Trials of a nanobody against a GntR family regulator from Actinomycetes

Target, a DNA-binding GntR family transcriptional regulator from Actinomycetes (possibly one domain of it): MSPISVTELAARLGRWSAGRGPLYLLLAARLRALIDDGELPPGTGLPTDRALAAALSAGRTTVVAAYDLLRDEGRLVRRQPRRR
Starting nanobody, the first parent sequence: QVQLVESGGGLVQAGGSLRLSCAASGFTFDSVAVWWYRQAPGKEREWVAAIKKGSDKTWYADSVKGRFTISRDNAKNTVYLQMNSLKPEDTAVYYCNVNIKYGPYSARQYWGQGTQVTVSA

GntR regulators are bacterial proteins that bind DNA and control transcription. The site here joins the acidic end of a helix (Asp36, Asp37), a proline-rich loop from Gly38 to Thr44, and a patch around Glu73, Gly74 and Arg75. On the starting binder, Trp35, Tyr37 and Trp47 cover the proline-rich loop, Trp59 covers Gly38 and Glu39, and Lys52 and Lys101 form salt bridges with Asp37 and Asp36. Tyr105 lies against Arg32 and Glu73. Numbering is sequential along each chain.

Structures and outcomes alike are computed, not measured: each change is judged by how a structure prediction model rates the resulting interface. Each trial changes the current parent sequence, which is replaced only when a change improves on it.

Problem: Trial 1 makes the change Ala33 to Pro in CDR1, near the target's Asp36, Asp37 and Gly38. What does a proline do here?
Solution: Predicted affinity rises, and Pro33 joins the parent sequence. Ala33 only grazes those three target residues, while Pro33 sits firmly against them. Binder Trp35 also gains a hydrogen bond to the backbone of Gly38, though Lys101 now lies near the like-charged Arg75. The fuller nonpolar contact probably helps.

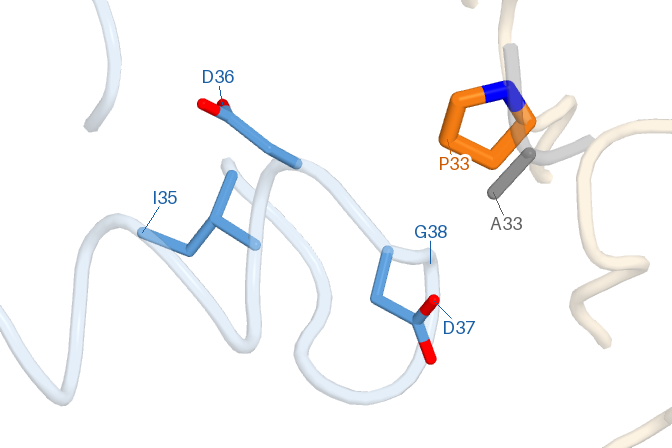
Ala33 to Pro, with the old side chain in gray, the new one in orange and target residues Ile35, Asp36, Asp37 and Gly38 in blue. Dashes in these pictures mark polar contacts in a single prediction; the description keeps to bonds found in a majority of the models.

Problem: Trial 2 makes the change Asn99 to Leu in CDR3. Asn99 hydrogen-bonds to the backbone of target Gly74. Is a nonpolar side chain a fair exchange?
Solution: The modelled interface improves, and Leu99 is carried forward. The hydrogen bond goes, but Leu99 rests against target Arg75, and binder Tyr37 gains contact with Thr44. Leucine may suit the carbon-rich part of the arginine side chain.

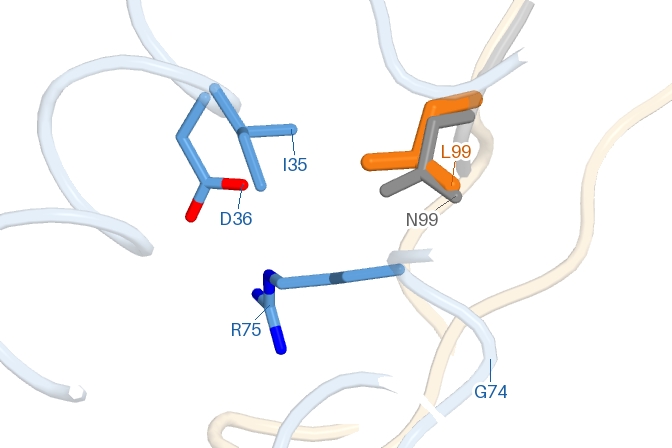
Asn99 to Leu, with target residues Ile35, Asp36, Gly74 and Arg75.

Problem: Trial 3 makes the change Ala50 to Leu in CDR2, where the small alanine just reaches target Gly38. Is there room for more?
Solution: Predicted affinity falls sharply, so Ala50 stays. Leu50 does press on Gly38, and Lys52 gains a salt bridge with target Glu39. Yet Trp35 loses its hydrogen bond to Gly38, and Tyr37 loses contact with Gly43 and Thr44. The larger side chain probably crowds its neighbors.

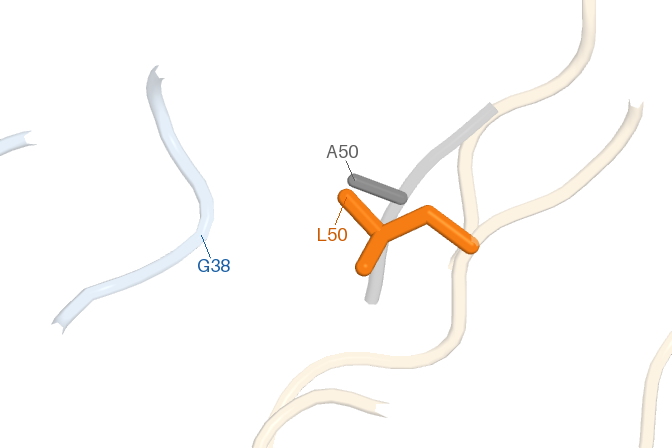
Ala50 to Leu, with target residue Gly38.

Problem: Trial 4 makes the change Pro104 to Glu in CDR3, close to the target's Arg75. Does a negative charge matter at this position?
Solution: The change is predicted to be harmless, with no real gain, and Pro104 stays. Before and after, residue 104 reaches Arg75 through a hydrogen bond from its own backbone. Since that contact does not use the side chain, its identity probably counts for little.

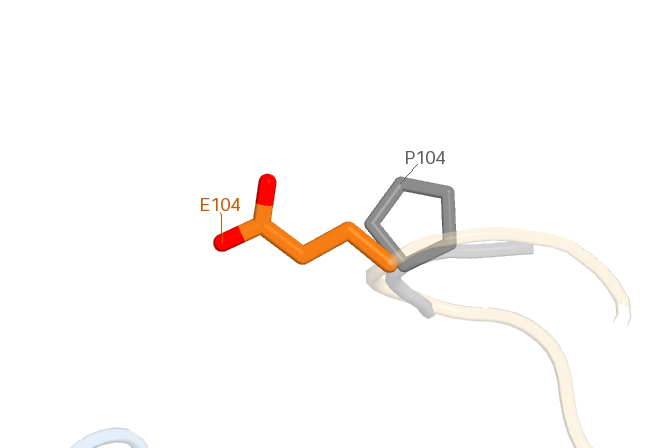
Pro104 to Glu, with no target residue close enough to be drawn.

Problem: Trial 5 returns to CDR1 with the change Pro33 to Val. Can another nonpolar side chain stand in for proline?
Solution: This one is predicted to be harmful, and Pro33 is kept. Proline touches target Asp37 and Gly38; valine keeps only Gly38, and Trp35 loses its hydrogen bond to that glycine's backbone. Being nonpolar is apparently not enough here, and the lost contacts are the likely reason.

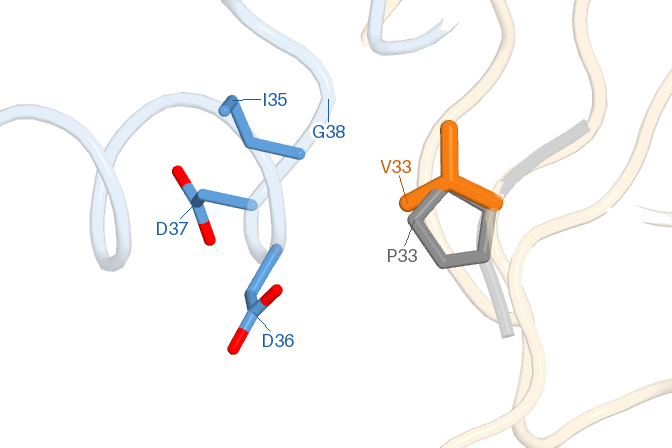
Pro33 to Val, with target residues Ile35, Asp36, Asp37 and Gly38.

Problem: Trial 6 makes the change Lys101 to Arg in CDR3, at the salt bridge with target Asp36. Does it matter which positive side chain is used?
Solution: Predicted affinity barely moves, and Lys101 remains. Arg101 keeps the salt bridge with Asp36 and, like lysine, lies near the positive Arg75. Both residues carry the same charge, which probably explains the even result.

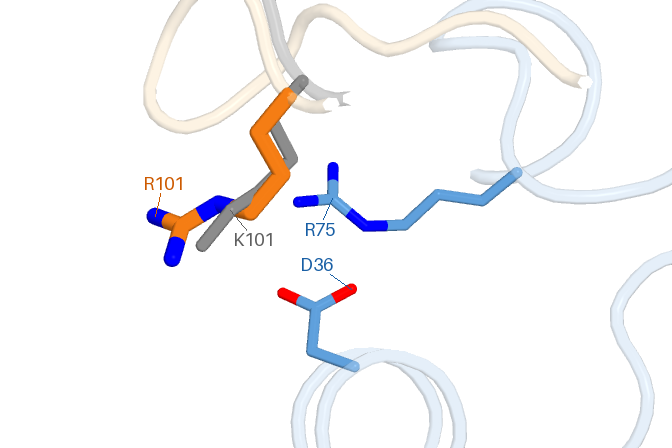
Lys101 to Arg, with target residues Asp36 and Arg75.

Problem: Trial 7 makes the change Leu99 to Lys in CDR3, beside target Arg75. How does a charged side chain fare in leucine's place?
Solution: The modelled interface deteriorates badly, and Leu99 is retained. Leucine rests on Arg75, whereas the model cannot place Lys99 with any confidence. Two positive charges repel, so lysine is likely a poor neighbor for this arginine.

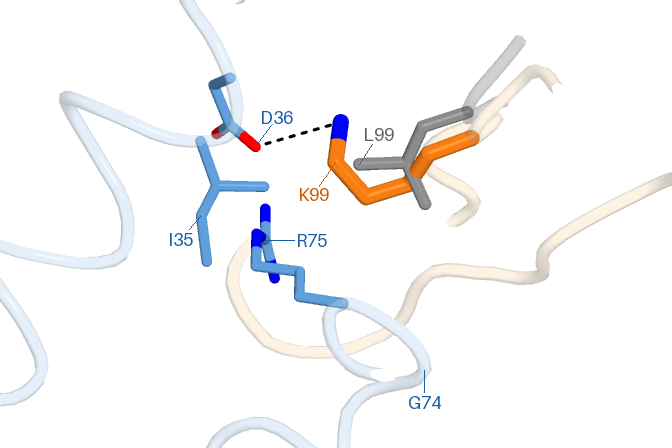
Leu99 to Lys, with target residues Ile35, Asp36, Gly74 and Arg75.

Problem: Trial 8 makes the change Trp59 to His in CDR2, where the tryptophan covers target Gly38 and Glu39. Can a smaller, more polar ring do the same work?
Solution: Predicted affinity falls, and Trp59 stays. His59 gains a hydrogen bond to Glu39 but leaves Gly38. Lys52 moves onto Gly38 and adds a salt bridge with Glu39, while Trp35 loses its hydrogen bond to Gly38. The new polar contacts apparently do not repay the lost aromatic surface.

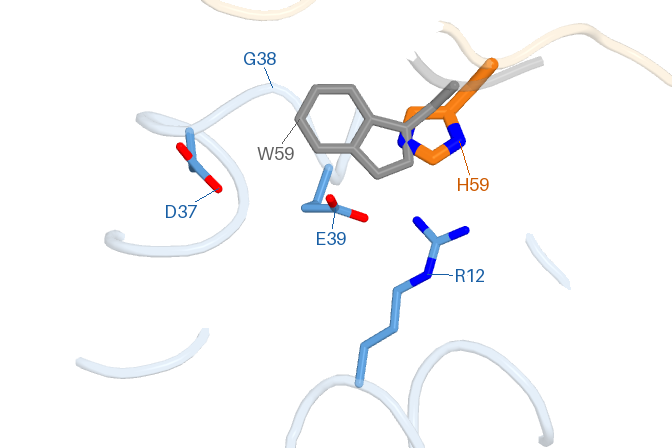
Trp59 to His, with target residues Arg12, Asp37, Gly38 and Glu39.

Problem: Trial 9 makes the change Pro104 to Val in CDR3. Does a nonpolar, non-proline residue alter the contact with target Arg75?
Solution: No appreciable difference is predicted, so Pro104 remains. The backbone hydrogen bond from residue 104 to Arg75 persists with valine, as it did with glutamate. The side chain again seems to matter little.

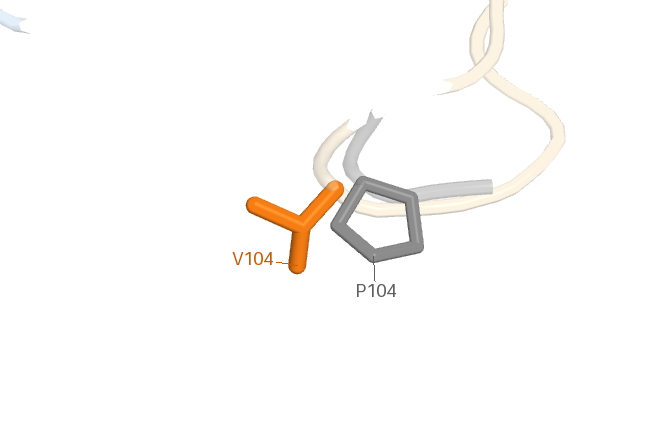
Pro104 to Val, with no target residue close enough to be drawn.

Problem: Trial 10 makes the change Gln109 to Glu in CDR3. Gln109 lies on target Pro42 and hydrogen-bonds to its backbone. What follows when a neutral amide becomes a negative acid?
Solution: The change is predicted to be very harmful, and Gln109 is kept. Glu109 still touches Pro42 but loses the hydrogen bond. Tyr37 also loses its hydrogen bond to the backbone of Gly43 and its contacts with Gly43 and Thr44. Glutamate is close to glutamine in size, so the altered charge and polarity are the likelier cause.

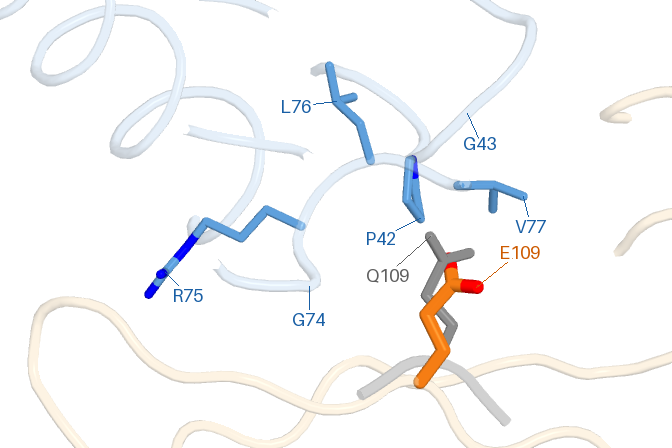
Gln109 to Glu, with target residues Pro42, Gly43, Gly74, Arg75, Leu76 and Val77.

Problem: Trial 11 makes the change Ser55 to Gly in CDR2, at a position with no steady contact with the target. Can a residue away from the interface matter?
Solution: Predicted affinity rises, and Gly55 enters the parent sequence. Neither serine nor glycine holds a steady target contact, and no other contact is seen to change. The contacts therefore leave this gain unexplained.

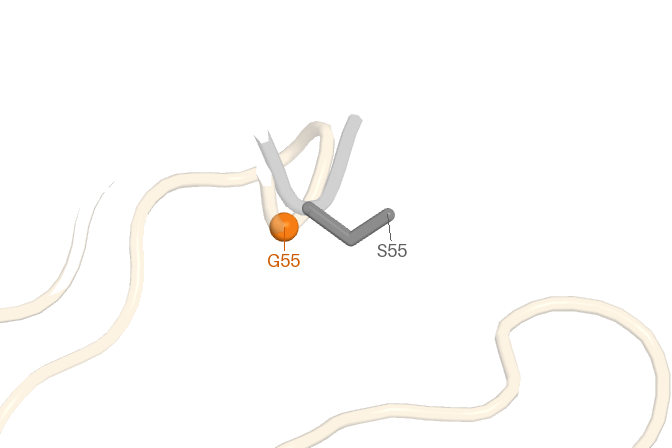
Ser55 to Gly, with no target residue close enough to be drawn.

Problem: Trial 12 makes the change Asn97 to His in CDR3, where the asparagine lightly brushes target Pro42 and Gly43. Does a ring improve matters?
Solution: The outcome is about level, and Asn97 stays. His97 settles on Pro42, as does Leu99, and Gln109 gains hydrogen bonds to the backbones of Gly74 and Arg75. Against that, Trp35 loses Leu40 and Tyr37 loses Pro41. Gains and losses may simply offset each other in the prediction.

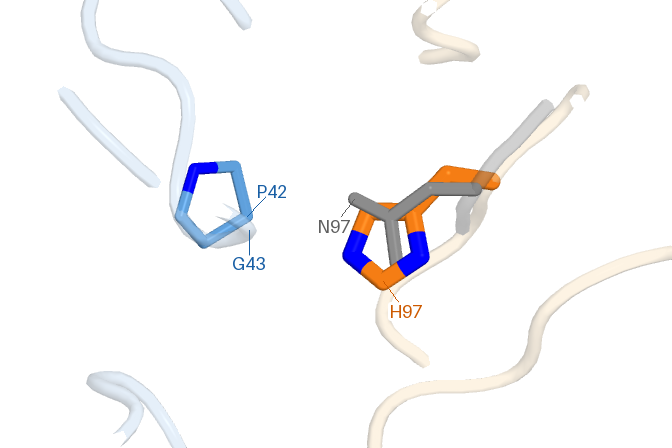
Asn97 to His, with target residues Pro42 and Gly43.

Problem: Trial 13 makes the change Tyr105 to Glu in CDR3. The tyrosine lies against target Arg32 and Glu73, which carry opposite charges. Which neighbor will count?
Solution: The modelled interface deteriorates, so Tyr105 is kept. Glu105 touches Glu73 but no longer Arg32. Tyr37 loses Thr44, and the backbone hydrogen bond from Pro104 to Arg75 disappears. Placing one negative side chain against another is a likely cost.

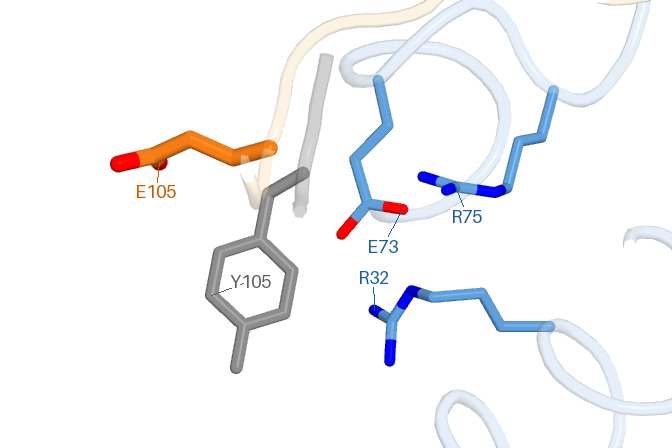
Tyr105 to Glu, with target residues Arg32, Glu73 and Arg75.

Problem: Trial 14 makes the change Ala107 to Tyr in CDR3. Ala107 pairs with target Glu73, backbone to backbone. Can a large side chain add to that?
Solution: Predicted affinity falls, and Ala107 remains. The backbone pairing survives, Tyr107 contacts and hydrogen-bonds to Arg75, and Trp59 gains Asp37. But Lys101 loses its salt bridge with Asp36, and Pro104 its backbone hydrogen bond to Arg75. The added bulk probably disturbs these neighbors.

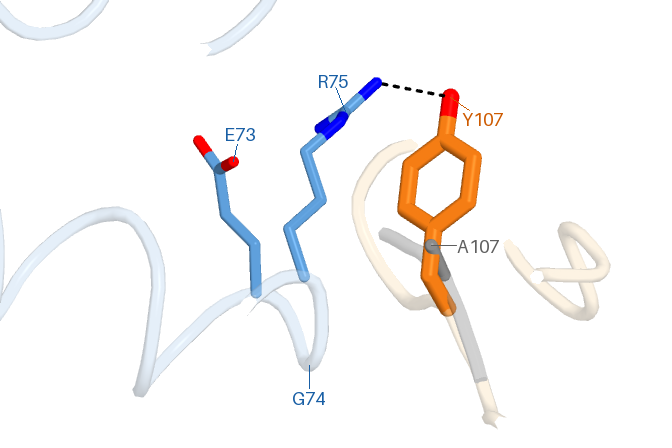
Ala107 to Tyr, with target residues Glu73, Gly74 and Arg75.

Problem: Trial 15 makes the change Leu99 to Tyr in CDR3. Could a larger aromatic side chain reach beyond target Arg75?
Solution: It reaches further, yet predicted affinity drops steeply, and Leu99 stays. Tyr99 touches Ile35, Asp36 and Arg75, with hydrogen bonds to Asp36's side chain and backbone. Meanwhile Trp35 loses its hydrogen bond to Gly38 and its contact with Leu40, and Tyr37 loses Pro41. The bulkier side chain likely costs more nearby than it gains.

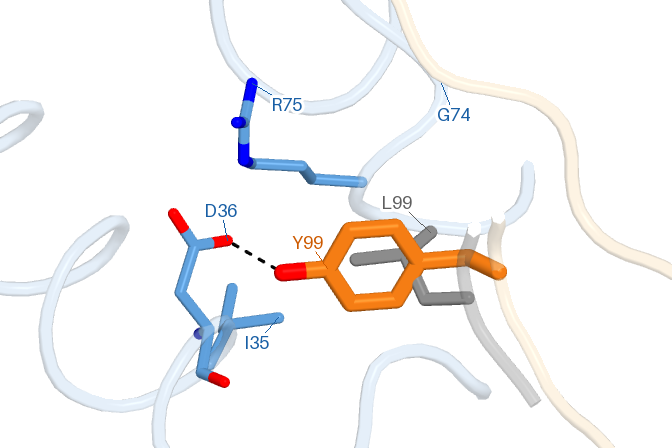
Leu99 to Tyr, with target residues Ile35, Asp36, Gly74 and Arg75.

Problem: Trial 16 makes the change Pro33 to Thr in CDR1. How does a small polar side chain perform beside target Asp37 and Gly38?
Solution: The change is predicted to be severely harmful, and Pro33 is kept. Thr33 has only loose contact with Asp37 and Gly38. Gln109 gains a hydrogen bond to the backbone of Gly74, but Trp35 loses both its hydrogen bond to Gly38 and its contact with Leu40, and Tyr37 loses Thr44. Weaker nonpolar contact is a probable reason.

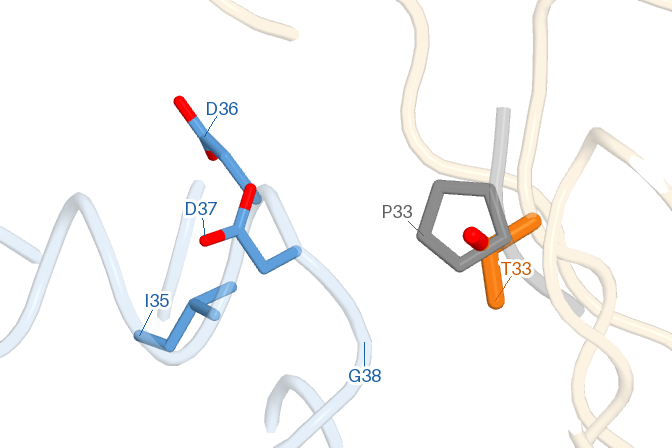
Pro33 to Thr, with target residues Ile35, Asp36, Asp37 and Gly38.

Problem: Trial 17 makes the change Gln109 to Tyr in CDR3, at the contact with target Pro42. Can an aromatic ring replace the amide?
Solution: Predicted affinity falls, and Gln109 stays. Tyr109 touches Pro42 and Arg75 and hydrogen-bonds to the backbone of Arg75, not that of Pro42. Tyr37 shifts to Pro42, giving up Pro41 and its hydrogen bond to Gly43, while Trp35 loses Leu40. The larger ring probably upsets a well-fitted group.

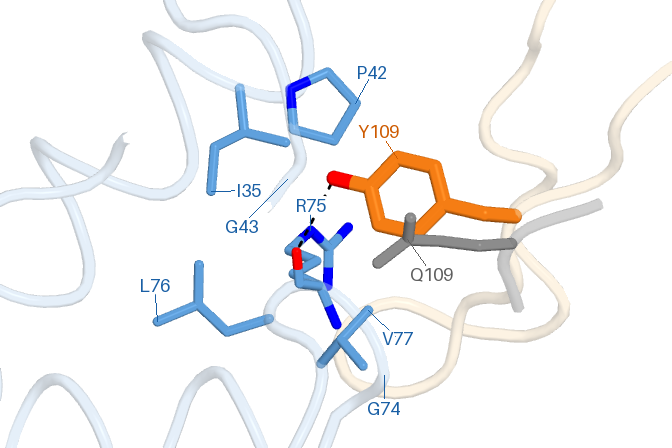
Gln109 to Tyr, with target residues Ile35, Pro42, Gly43, Gly74, Arg75, Leu76 and Val77.

Problem: Trial 18 makes the change Tyr105 to Phe in CDR3, removing only the hydroxyl group. Is that group needed near target Arg32 and Glu73?
Solution: Apparently not: the change is predicted to be harmless, though no better, and Tyr105 remains. Phe105 keeps both contacts, while Trp35 loses Leu40. The shared aromatic ring is probably what matters at this position.

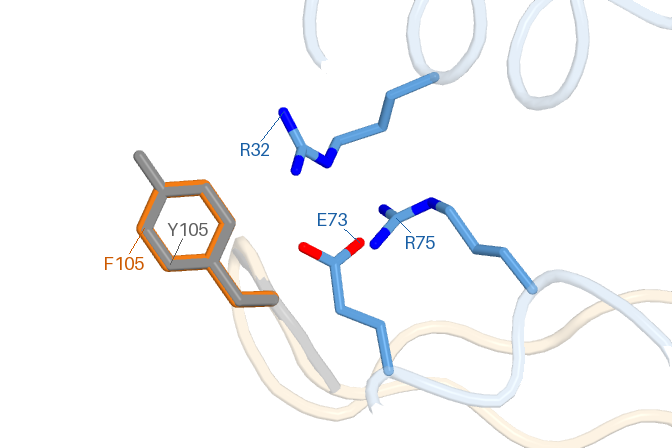
Tyr105 to Phe, with target residues Arg32, Glu73 and Arg75.

Problem: Trial 19 makes the change Trp35 to Ser in CDR1. Trp35 touches target Gly38, Leu40, Pro41 and Pro42 and hydrogen-bonds to the backbone of Gly38. How much rests on it?
Solution: A great deal, it seems: predicted affinity falls sharply, and Trp35 stays. The model finds no dependable placement for Ser35, and the tryptophan's contacts are gone. A small polar side chain cannot supply that broad aromatic surface, the likely reason for the loss.

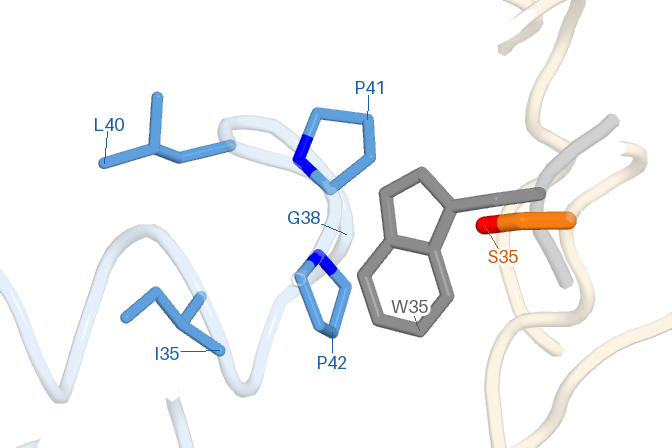
Trp35 to Ser, with target residues Ile35, Gly38, Leu40, Pro41 and Pro42.

The best design overall is the parent sequence after Trial 11, which carries Pro33, Leu99 and Gly55. It is predicted to be far better than the start, with moderate confidence in its modelled interface.
Final nanobody: QVQLVESGGGLVQAGGSLRLSCAASGFTFDSVPVWWYRQAPGKEREWVAAIKKGGDKTWYADSVKGRFTISRDNAKNTVYLQMNSLKPEDTAVYYCNVLIKYGPYSARQYWGQGTQVTVSA

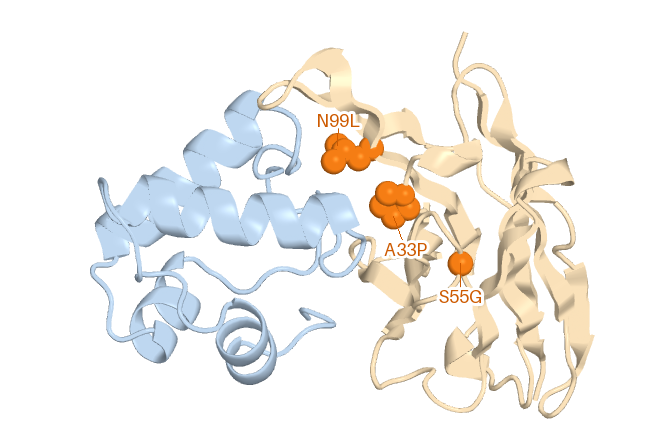
The whole final complex, with the target in pale blue, the binder in pale orange and the side chains that differ from the start as orange spheres.

What does this target want from a binder? The predictions favor a broad aromatic surface over the proline-rich loop, with Trp35 at its center and Trp59 beside it on Gly38 and Glu39. Position 33 favors proline; valine and threonine both do worse. Position 99 favors a mid-sized nonpolar side chain against Arg75, not a positive charge or a bulky tyrosine. Position 101 accepts either lysine or arginine opposite Asp36, and position 105 wants an aromatic ring, with or without the hydroxyl, not an acid. Gln109 is best left alone, since both a negative charge and a larger ring are predicted to hurt.

Bulk is risky at positions 50 and 107, where alanine is favored over the one larger residue tried at each. Position 104 tolerates varied side chains because its contact comes from the backbone. Gly55 is worth keeping, though its benefit has no visible cause. A further lesson is that new contacts alone do not make a better design: several changes add them and still lose, often as Trp35 or Tyr37 gives up its own. Whether any of these designs really binds remains to be tested.